The target was a DUF393 domain-containing protein from Sulfobacillus, a member of a domain family named for its unknown function. The sequence used may be a single domain of a longer protein.

Target sequence: MENDSSIVVFYDEDCPACQIAVKQWKGCDEDKQLTFTSCRMPQSQQIVGDKAVDEIHVVRQGTVYSGVAALLEIYRRLPRLRYILWILLVARALGLADPLYRWFAKNRMVLGQLVK

The binder was an antibody Fv, one heavy and one light variable domain. Residues marked H: or L: are the binder's, those without a prefix are the target's, and numbering runs sequentially along each chain.

Starting binder: VH: EVQLVESGPALVKPTQTLTLTCSFSGFSLSKSGVLISWIRQPPGKALEWLALIDVGTNNKYITYSSSLKTRLTISKDTSKSQVVLTMTNMDPVDTATYYCAREEVYYENFAWYLGLWGRGTLVTVSS VL: QPVLTQPPSASGTPGQRVTISCSGSSSIDDYNYISWYQQVPGTAPKLLIYGNSNRPSGVPDRFSGSKSATSASLAISGLQSEDEADYYCAALPHSPDEPVVFGGGTKLTVL

Here is the predicted structure of the unmutated complex.
């Protein structure tokens, strides 16, 4: 089944840092496992809710993942960025998943400036 | 019963502006999550997508066919449960049956499709 | 600009299995999902297949769809005279700021 592992990433189209992250993910998605759509679209909000602007959401086979869980789903599919998956998995194993996610959320504007 | 009904003139003269209305029944346009597309089909020819609009929110999501975008305007009137398509500078080659259709999404993989179609309205452009 | 190509015609006899192909240009991969529509002459198109392979309620299980990479296929098994119609594939984007793409259509004749 070609699309068993495919996911849909819901991102904030109005967030420049989010746009940069999506561009990097698209560039690393060699197997075309990721599809991207705006979390601000009305149909998106029916699936992931109006709080989707506060954290990233991913849908896989009807299941909604958010925050760190969504990032794990994304990075599992990006071989070139496997070091980020490792960081997230270690942080989760050590109980640090929430602080790491909050760090990314706080730094998303700064990260956008650095990668420009 | 949920349905879409296209309405407009059956005959237009060349250079005139065509105005088509897609009227809804059986579902509300006041809520988010409704995308409406217009599609046309010249007699004996293939389907051609024209435009779409998000009718459940503001007009942020409006998209036109690249080949026709200078001639097309799509708008909505949620109080009347209607979408309106305007096409300027009509020509005999624009003779076609015009359909409106509702886009629907399958949430398991977010696949979009045209699940509900109107019956279509034939518009003939005379000389 | 994405393009979907279908053979202009297909034919079969009752009881046969017929397939209709839908080939996309490389840019169609960004859409991921194909839907199929049946149009009996003089009527509006009707949804047959969505999400590459899903059948809506009311569509017989003899209709099936599949997709690989840039190519999709509609299969009709146990062909019946009522299956004589035009068949269109379409790709709808996940973002509404991209266009909807239709194939050129395939006229299926039941001999």
């Amino acid at each position: 089944m070609e699309n068993d592992s495919s996911i849909v990433v819901f991102y904030d189209e109005d967030c420049p840092a989010c746009q940069i992250a999506v561009k990097q993910w698209k560039g690393c998605d060699e197997d075309k496992q990721l599809t991207f759509t705006s979390c601000r679209m009305p149909q998106s909000q029916q699936i992931v809710g109006d709080k989707a602007v506060d954290e990233i959401h991913v849908v896989r086979q009807g299941t909604v993942y958010s925050g760190v869980a969504a990032l794990l789903e994304i990075y599992r599919r990006l071989p070139r960025l496997r070091y980020i998956l490792w960081i997230l998995l270690v942080a989760r194993a050590l109980g640090l998943a929430d602080p790491l996610y909050r760090w990314f959320a706080k730094n998303r504007m700064v990260l956008g400036q650095l990668v420009k | 019963e949920v349905q879409l009904v296209e309405s407009g003139p059956a005959l237009v003269k060349p250079t005139q502006t065509l105005t088509l209305t897609c009227s809804f029944s059986g579902f509300s346009l006041s809520k988010s999550g409704v995308l409406i597309s217009w599609i046309r089909q010249p007699p004996g020819k293939a389907l051609e997508w024209l435009a779409l609009i998000d009718v459940g929110t503001n007009n942020k999501y409006i998209t036109y066919s690249s080949s026709l975008k200078t001639r097309l305007t799509i708008s909505k009137d949620t109080s009347k449960s209607q979408v309106v398509l305007t096409m300027t500078n009509m020509d005999p080659v624009d003779t076609a049956t015009y359909y409106c259709a509702r886009e629907e999404v399958y949430y398991e993989n977010f696949a979009w499709y045209l699940g509900l179609w109107g019956r279509g309205t034939l518009v003939t452009v005379s000389s | 600009q994405p393009v979907l190509t279908q053979p202009p015609s297909a034919s079969g006899t009752p009881g046969q299995r017929v397939t209709i192909s839908c080939s996309g240009s490389s840019s169609i991969d960004d859409y991921n999902y194909i839907s199929w529509y049946q149009q009996v002459p003089g009527t509006a198109p009707k949804l047959l297949i969505y999400g590459n392979s899903n059948r809506p309620s009311g569509v017989p299980d003899r209709f099936s769809g599949s997709k690989s990479a840039t190519s999709a296929s509609l299969a009709i098994s146990g062909l019946q005279s009522e299956d004589e119609a035009d068949y269109y594939c379409a790709a709808l984007p996940h973002s509404p700021d991209e266009p909807v793409v239709f194939g050129g259509g395939t006229k299926l004749t039941v001999l």

The site centred on the target helix from Pro42 to Asp50. Beside it lay strand residues Val8, Phe10, Phe36 to Ser38, Val59 and Arg60, and loop residues Met1, Glu13, Arg40, Met41, Gln61 and Gly62. It was mixed in character: greasy patches at Val8, Phe10 and Ile47, neutral polar groups at Gln43, Gln45, Gln46 and Gln61, and acids at Glu13 and Asp50.

In the starting model, H:Phe110 in CDR-H3 reached the greasy patch, H:Lys60 formed a salt bridge with Glu13, and CDR-L3 lay near Thr35 and Thr37. Every verdict on binding below rests on a score computed from a modelled interface; neither the structures nor the outcomes were measured.

## Variant 1: H:Leu35→Tyr / H:Tyr61→Leu

H:Leu35, in CDR-H1, made only slight contact with Gln43. H:Tyr61, in CDR-H2, hydrogen-bonded to Glu13 and lay against Met41. The H:Leu35→Tyr / H:Tyr61→Leu variant of the binder was predicted to lose a great deal of affinity, and the starting design stayed the reference. No trustworthy structure came out for the variant, so its contacts are unknown. One likely factor is that leucine at H:61 has no polar group to offer Glu13.

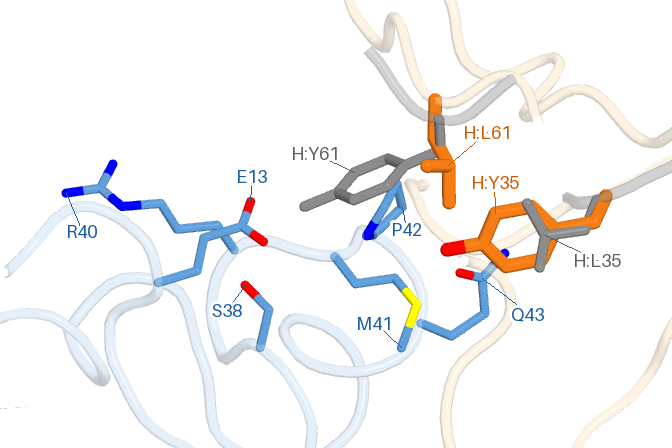
Close-up of H:Leu35→Tyr and H:Tyr61→Leu laid onto the earlier design's pose, with old side chains gray, new ones orange, and target residues Glu13, Ser38, Arg40, Met41, Pro42 and Gln43 blue. Each close-up shows one of several predicted models, with close polar atoms joined by dashes; some don't hold up in repeat predictions, and the text doesn't count them.

## Variant 2: H:Leu35→Pro / H:Tyr61→Gly

The same two positions were changed again, from the same starting contacts: slight contact with Gln43 at H:35, and Glu13 and Met41 at H:61. The model suggested that H:Leu35→Pro / H:Tyr61→Gly left affinity for the target plainly lower than before. The reference did not change. Again the variant's structure could not be relied on. Glycine has no side chain to replace tyrosine's contacts, which may have contributed, but the two mutations were not separated.

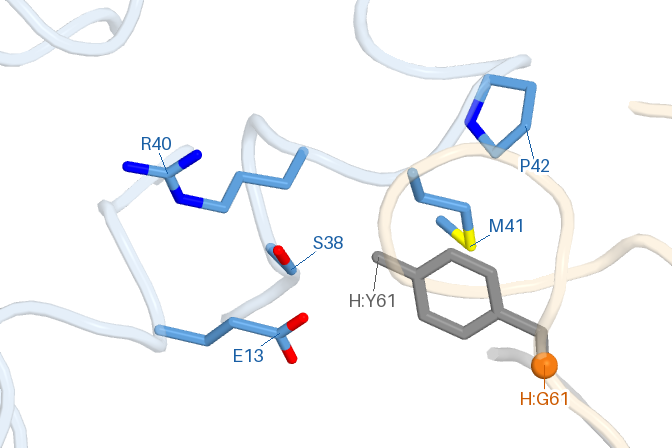
Close-up of H:Tyr61→Gly laid onto the earlier design's pose, with target residues Glu13, Ser38, Arg40, Met41 and Pro42.

## Variant 3: H:Glu108→Tyr

H:Glu108, in CDR-H3, rested against Gln61 and paired backbone to backbone with Gly62. When H:Glu108→Tyr was introduced into the reference, predicted binding to the target was improved, and the variant became the new reference. The backbone pairing survived, and the tyrosine lay against both Gln61 and Gly62. The likely reason is that a broad aromatic ring covers this uncharged stretch better than a charged carboxylate does.

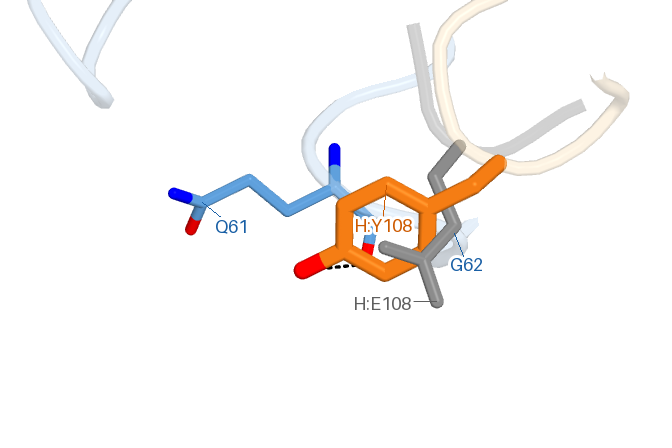
Close-up of H:Glu108→Tyr with target residues Gln61 and Gly62.

## Variant 4: H:Phe110→Leu / L:Asp30→Thr

H:Phe110, in CDR-H3, had the widest reach of any binder residue, touching Val8, Phe10, Thr37, Met41, Gln43, Ser44 and Ile47. L:Asp30, in CDR-L1, had no steady contact. The H:Phe110→Leu / L:Asp30→Thr variant of the binder was expected to lose much of its affinity, so the reference stood. No dependable structure was available. Leucine is smaller than phenylalanine and not aromatic, so it probably filled the greasy patch less well, though the light-chain mutation may have played a part.

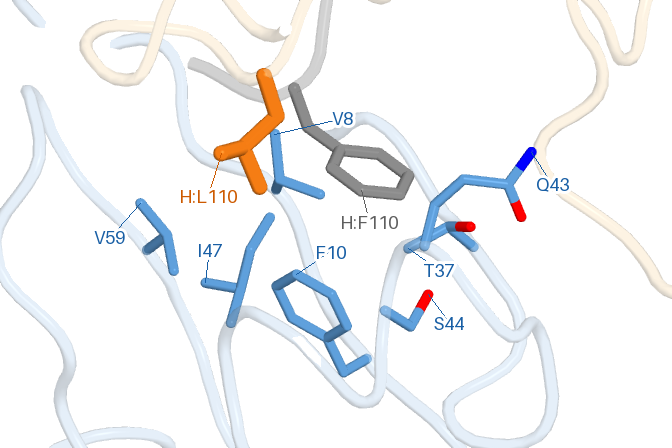
Close-up of H:Phe110→Leu with target residues Val8, Phe10, Thr37, Gln43, Ser44, Ile47 and Val59.

## Variant 5: H:Tyr108→Leu / L:His94→Asn

H:Tyr108 lay against Gln61 and Gly62 and kept its backbone pairing with Gly62. L:His94, in CDR-L3, sat against Thr35, while its backbone hydrogen-bonded to Thr37. The model suggested that H:Tyr108→Leu / L:His94→Asn left affinity for the target lower than before, and the reference was kept. H:Leu108 touched only Gln61 and lost the backbone pairing, whereas L:Asn94 repeated the histidine's contacts. H:Tyr61 gained packing against Glu13, and H:Phe110 lost Met41. The contact losses at H:108 point to leucine's smaller surface as the likelier cause, without proving it.

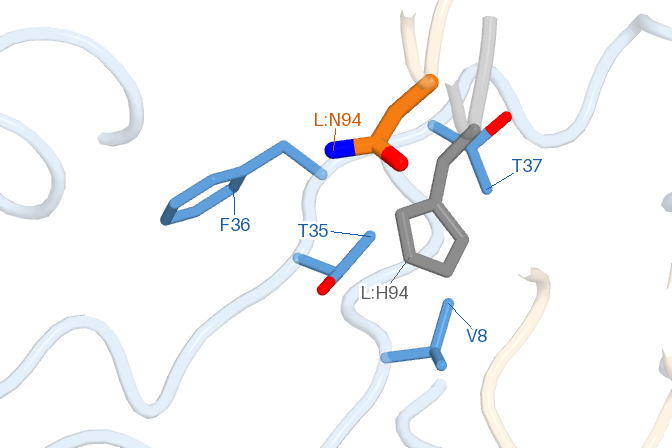
Close-up of L:His94→Asn with target residues Val8, Thr35, Phe36 and Thr37.

## Variant 6: H:Tyr108→Asp

Here H:108 was changed alone, from a tyrosine covering Gln61 and Gly62. When H:Tyr108→Asp was introduced into the reference, predicted binding to the target was weakened, and the mutation was dropped. The aspartate kept the backbone pairing and some packing with Gly62 but no longer touched Gln61. A short, charged side chain probably offers this neutral surface too little cover.

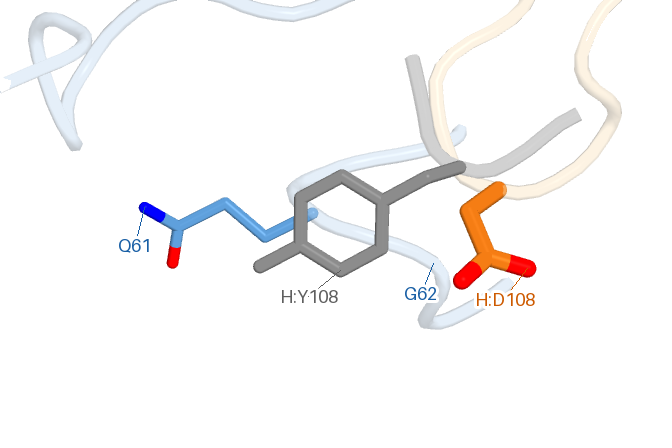
Close-up of H:Tyr108→Asp with target residues Gln61 and Gly62.

## Variant 7: H:Asn59→Lys / L:Asp30→Asn

Neither H:Asn59, in CDR-H2, nor L:Asp30, in CDR-L1, held a steady contact with the target. The H:Asn59→Lys / L:Asp30→Asn variant of the binder was predicted to gain affinity, and both mutations entered the reference. H:Lys59 still touched nothing steadily. L:Asn30 packed against Phe36, and its side chain hydrogen-bonded to that residue's backbone. The visible gain was therefore at L:30, where a neutral amide may suit the strand better than an acid, but the pair was never split.

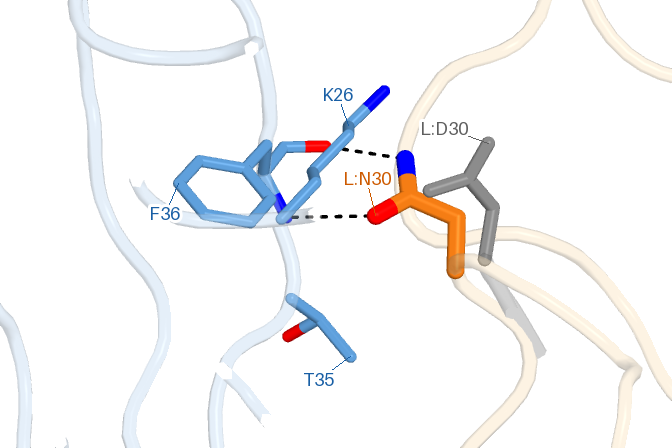
Close-up of L:Asp30→Asn with target residues Lys26, Thr35 and Phe36.

## Variant 8: H:Leu35→Ile

H:Leu35 still had only slight contact with Gln43. The model suggested that H:Leu35→Ile, made alone, left affinity for the target far lower than before, and leucine was retained. The isoleucine actually met Pro42, and new contacts appeared from H:Asp54 to Pro42, H:Trp112 to Met41 and L:Asn32 to Thr35. Against that, H:Tyr108 lost Gly62, H:Phe110 lost Met41, and L:Asp29 lost a salt bridge with Lys32. This mix does not clearly explain so large a drop.

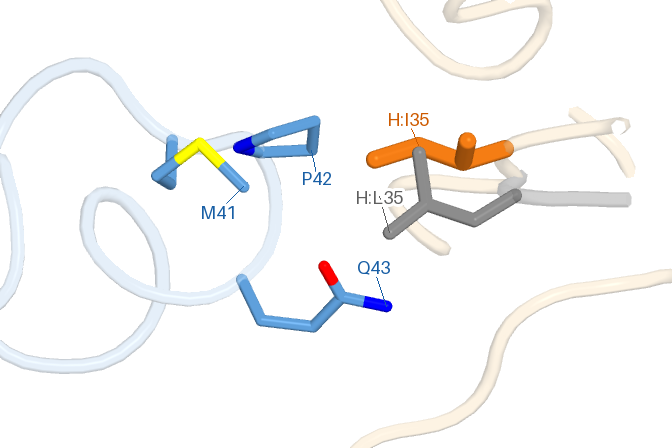
Close-up of H:Leu35→Ile with target residues Met41, Pro42 and Gln43.

## Variant 9: H:Asn58→His / L:His94→Phe

H:Asn58, in CDR-H2, had no steady contact, while L:His94 still packed against Thr35 and hydrogen-bonded through its backbone to Thr37. When H:Asn58→His / L:His94→Phe was introduced into the reference, binding to the target was computed to be weakened. Neither mutation was carried forward. L:Phe94 kept the histidine's contacts without adding any, and H:His58 only grazed Arg40. Elsewhere, H:Val105 lost Gln43 and L:Asn32 lost Thr35. Phenylalanine brought no polar group to this polar edge, a possible drawback, but the two mutations cannot be told apart.

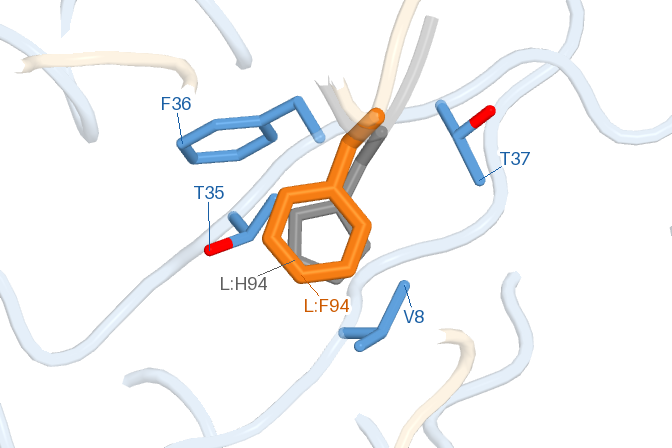
Close-up of L:His94→Phe with target residues Val8, Thr35, Phe36 and Thr37.

## Variant 10: H:Asn109→Tyr / H:Trp112→Arg

Both residues sit in CDR-H3. H:Asn109 made slight contact with Val8, and H:Trp112 lay against Gln43. The H:Asn109→Tyr / H:Trp112→Arg variant of the binder was predicted to lose affinity heavily, leaving the reference as it was. No reliable structure was obtained. Arginine lacks tryptophan's broad aromatic surface, which may have mattered, but the blame cannot be divided between the two positions.

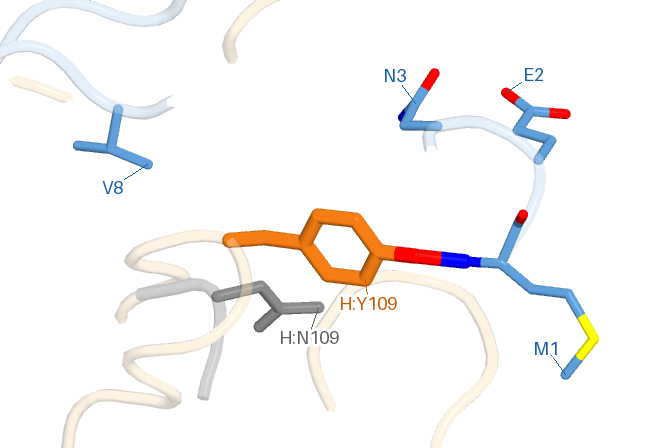
Close-up of H:Asn109→Tyr with target residues Met1, Glu2, Asn3 and Val8.

## Variant 11: L:Tyr33→Pro / L:His94→Asn

L:Tyr33, in CDR-L1, made slight contact with Ser6. L:His94 had its usual packing on Thr35 and backbone hydrogen bond to Thr37. The model suggested that L:Tyr33→Pro / L:His94→Asn left affinity for the target higher than before, and the pair joined the reference. The whole binder shifted on the target. L:Asn94 now lay against Phe36 and Thr37, L:Pro33 touched nothing steadily, and H:Leu35 packed against Pro42 and Gln43. The backbone hydrogen bond of H:Gly33 moved from Gln43 to Gln46, while H:Tyr61 gave up Glu13 and Met41. With so much moving together, the gain cannot be assigned to either mutation.

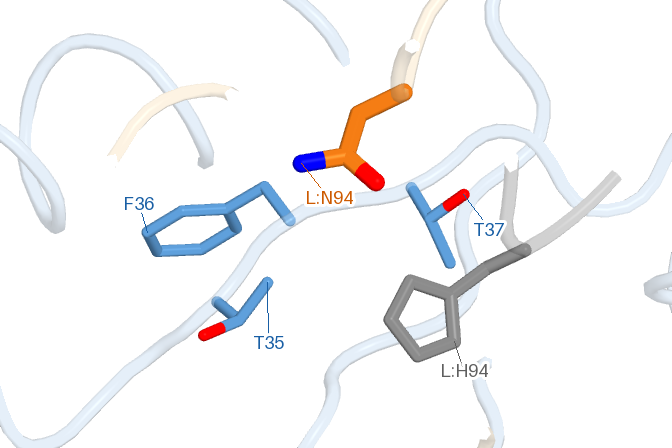
Close-up of L:His94→Asn, the old binder laid onto the new pose, with target residues Thr35, Phe36 and Thr37.

## Variant 12: H:Ser32→Thr / L:Gly51→Asn

H:Ser32, in CDR-H1, hydrogen-bonded through its backbone to Gln46. L:Gly51, in CDR-L2, had no steady contact. When H:Ser32→Thr / L:Gly51→Asn was introduced into the reference, predicted binding to the target was left essentially unchanged, and neither mutation was adopted. H:Thr32 made the same backbone bond, L:Asn51 remained out of steady contact, and H:Phe110 picked up Met41. A bond made by the backbone can survive a change of side chain, which fits the flat result.

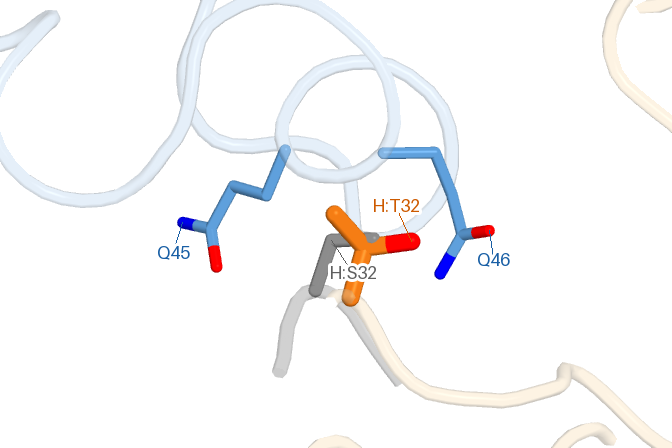
Close-up of H:Ser32→Thr with target residues Gln45 and Gln46.

## Variant 13: H:Tyr108→Phe / H:Phe110→Ile

H:Tyr108 now paired through its backbone with Gln61 and Gly62, and also packed against and hydrogen-bonded to Gln61. H:Phe110 covered Val8, Phe10, Thr37, Gln43, Ser44 and Ile47. The H:Tyr108→Phe / H:Phe110→Ile variant of the binder was predicted to lose affinity by a large margin, and the reference held. H:Phe108 kept its packing on Gln61 and its pairing with Gly62, but not the hydrogen bond to Gln61. H:Ile110 reached only Val8, Ile47 and Val59. H:Tyr61 also lost a hydrogen bond to Asp50, and H:Val105 lost Gln43, while H:Trp112 gained Gln43 and L:Pro96 gained Arg40. Isoleucine's smaller, non-aromatic side chain probably left part of the patch uncovered, though the loss was shared between two mutations.

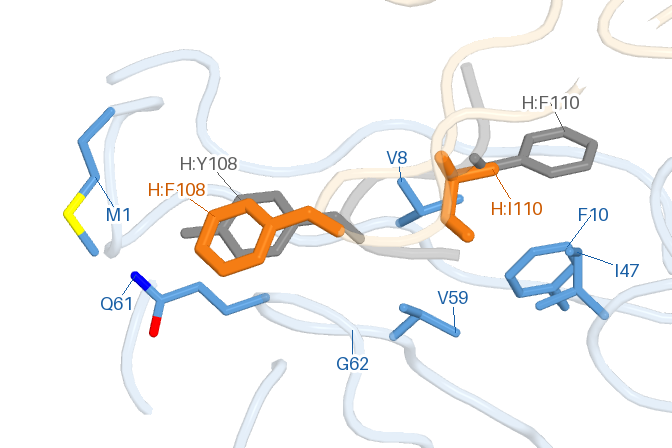
Close-up of H:Tyr108→Phe and H:Phe110→Ile with target residues Met1, Val8, Phe10, Ile47, Val59, Gln61 and Gly62.

## Variant 14: H:Tyr106→Thr / L:Pro96→Ala

H:Tyr106, in CDR-H3, just grazed Ile47, and L:Pro96, in CDR-L3, lay against Glu13 and Met41. The model suggested that H:Tyr106→Thr / L:Pro96→Ala left affinity for the target higher than before, and both mutations were carried forward. H:Thr106 still only grazed Ile47. L:Ala96 formed a backbone hydrogen bond to Glu13 and packed against Arg40, while H:Val105 gained Gln46 and L:Leu92 gained Met41. Unlike proline, alanine has a backbone NH free to hydrogen-bond, which may have helped; the pair was not separated.

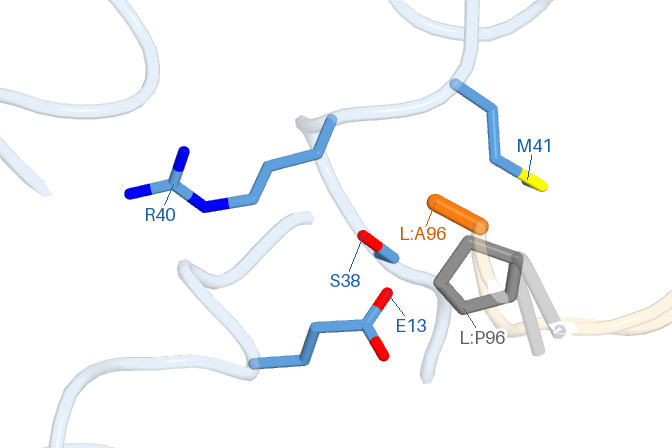
Close-up of L:Pro96→Ala with target residues Glu13, Ser38, Arg40 and Met41.

## Variant 15: H:Glu103→Gly

H:Glu103, in CDR-H3, hydrogen-bonded to Gln43. When H:Glu103→Gly was introduced into the reference, predicted binding to the target was greatly weakened, and the glutamate stayed. H:Gly103 had no steady contact. H:Val105 lost Gln46 and H:Tyr108 lost its backbone pairing with Gly62, while H:Trp112 gained Gln43 and L:Tyr31 gained Lys26 and Thr35. Glycine has no side chain with which to replace the bond to Gln43, the most direct explanation.

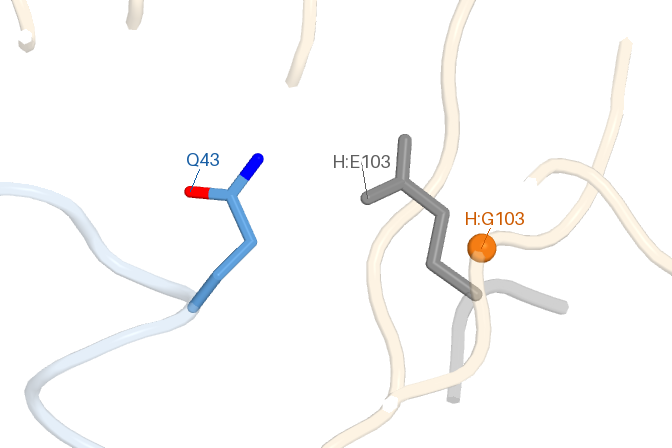
Close-up of H:Glu103→Gly with target residue Gln43.

## What this target wants from a binder

The best design was the reference set by variant 14, predicted to bind far better than the start. It carried H:Asn59→Lys, H:Tyr106→Thr, H:Glu108→Tyr, L:Asp30→Asn, L:Tyr33→Pro, L:His94→Asn and L:Pro96→Ala.

Final binder: VH: EVQLVESGPALVKPTQTLTLTCSFSGFSLSKSGVLISWIRQPPGKALEWLALIDVGTNKKYITYSSSLKTRLTISKDTSKSQVVLTMTNMDPVDTATYYCAREEVTYYNFAWYLGLWGRGTLVTVSS VL: QPVLTQPPSASGTPGQRVTISCSGSSSIDNYNPISWYQQVPGTAPKLLIYGNSNRPSGVPDRFSGSKSATSASLAISGLQSEDEADYYCAALPNSADEPVVFGGGTKLTVL

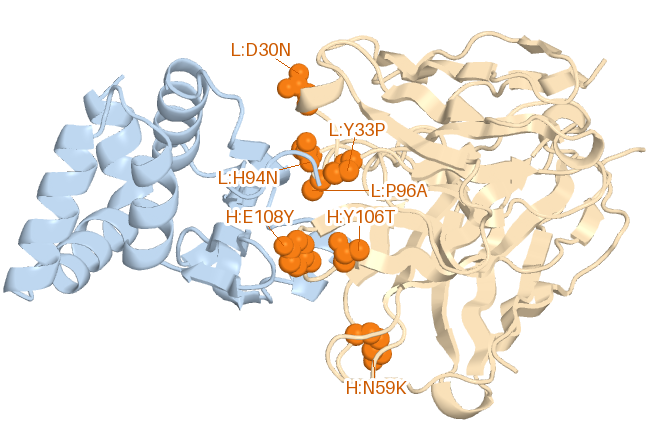
The whole final complex, target pale blue and binder pale orange, with the side chains that differ from the start shown as orange spheres.

The predictions favor a CDR-H3 that does most of the work. At H:108 they favor tyrosine over glutamate or aspartate, each tested alone, beside neutral Gln61 and Gly62; leucine and phenylalanine also fared worse, but in company. At H:110 they favor a large aromatic over the greasy patch around Val8, Phe10 and Ile47, since leucine and isoleucine both came with large losses, again alongside other mutations. At H:103 a side chain able to hydrogen-bond to Gln43 looks important, and glycine is best avoided.

Leucine is the safest choice at H:35: isoleucine alone was costly, for reasons the contacts leave open. Tyrosine at H:61 is worth keeping, since it met Pro42, Gln45 and Asp50 in the final model, though its replacements were tested only together with changes at H:35.

On the light chain, small neutral polar or compact residues seem to suit the edge formed by Phe36, Thr37 and Glu13. Asparagine at L:30 and L:94 and alanine at L:96 all sit in the best design, but each arrived with a partner, and asparagine at L:94 also appeared in a losing pair. L:Asp97 remained close to Glu13, a like-charge pairing that was never tested and would be a reasonable place to look next.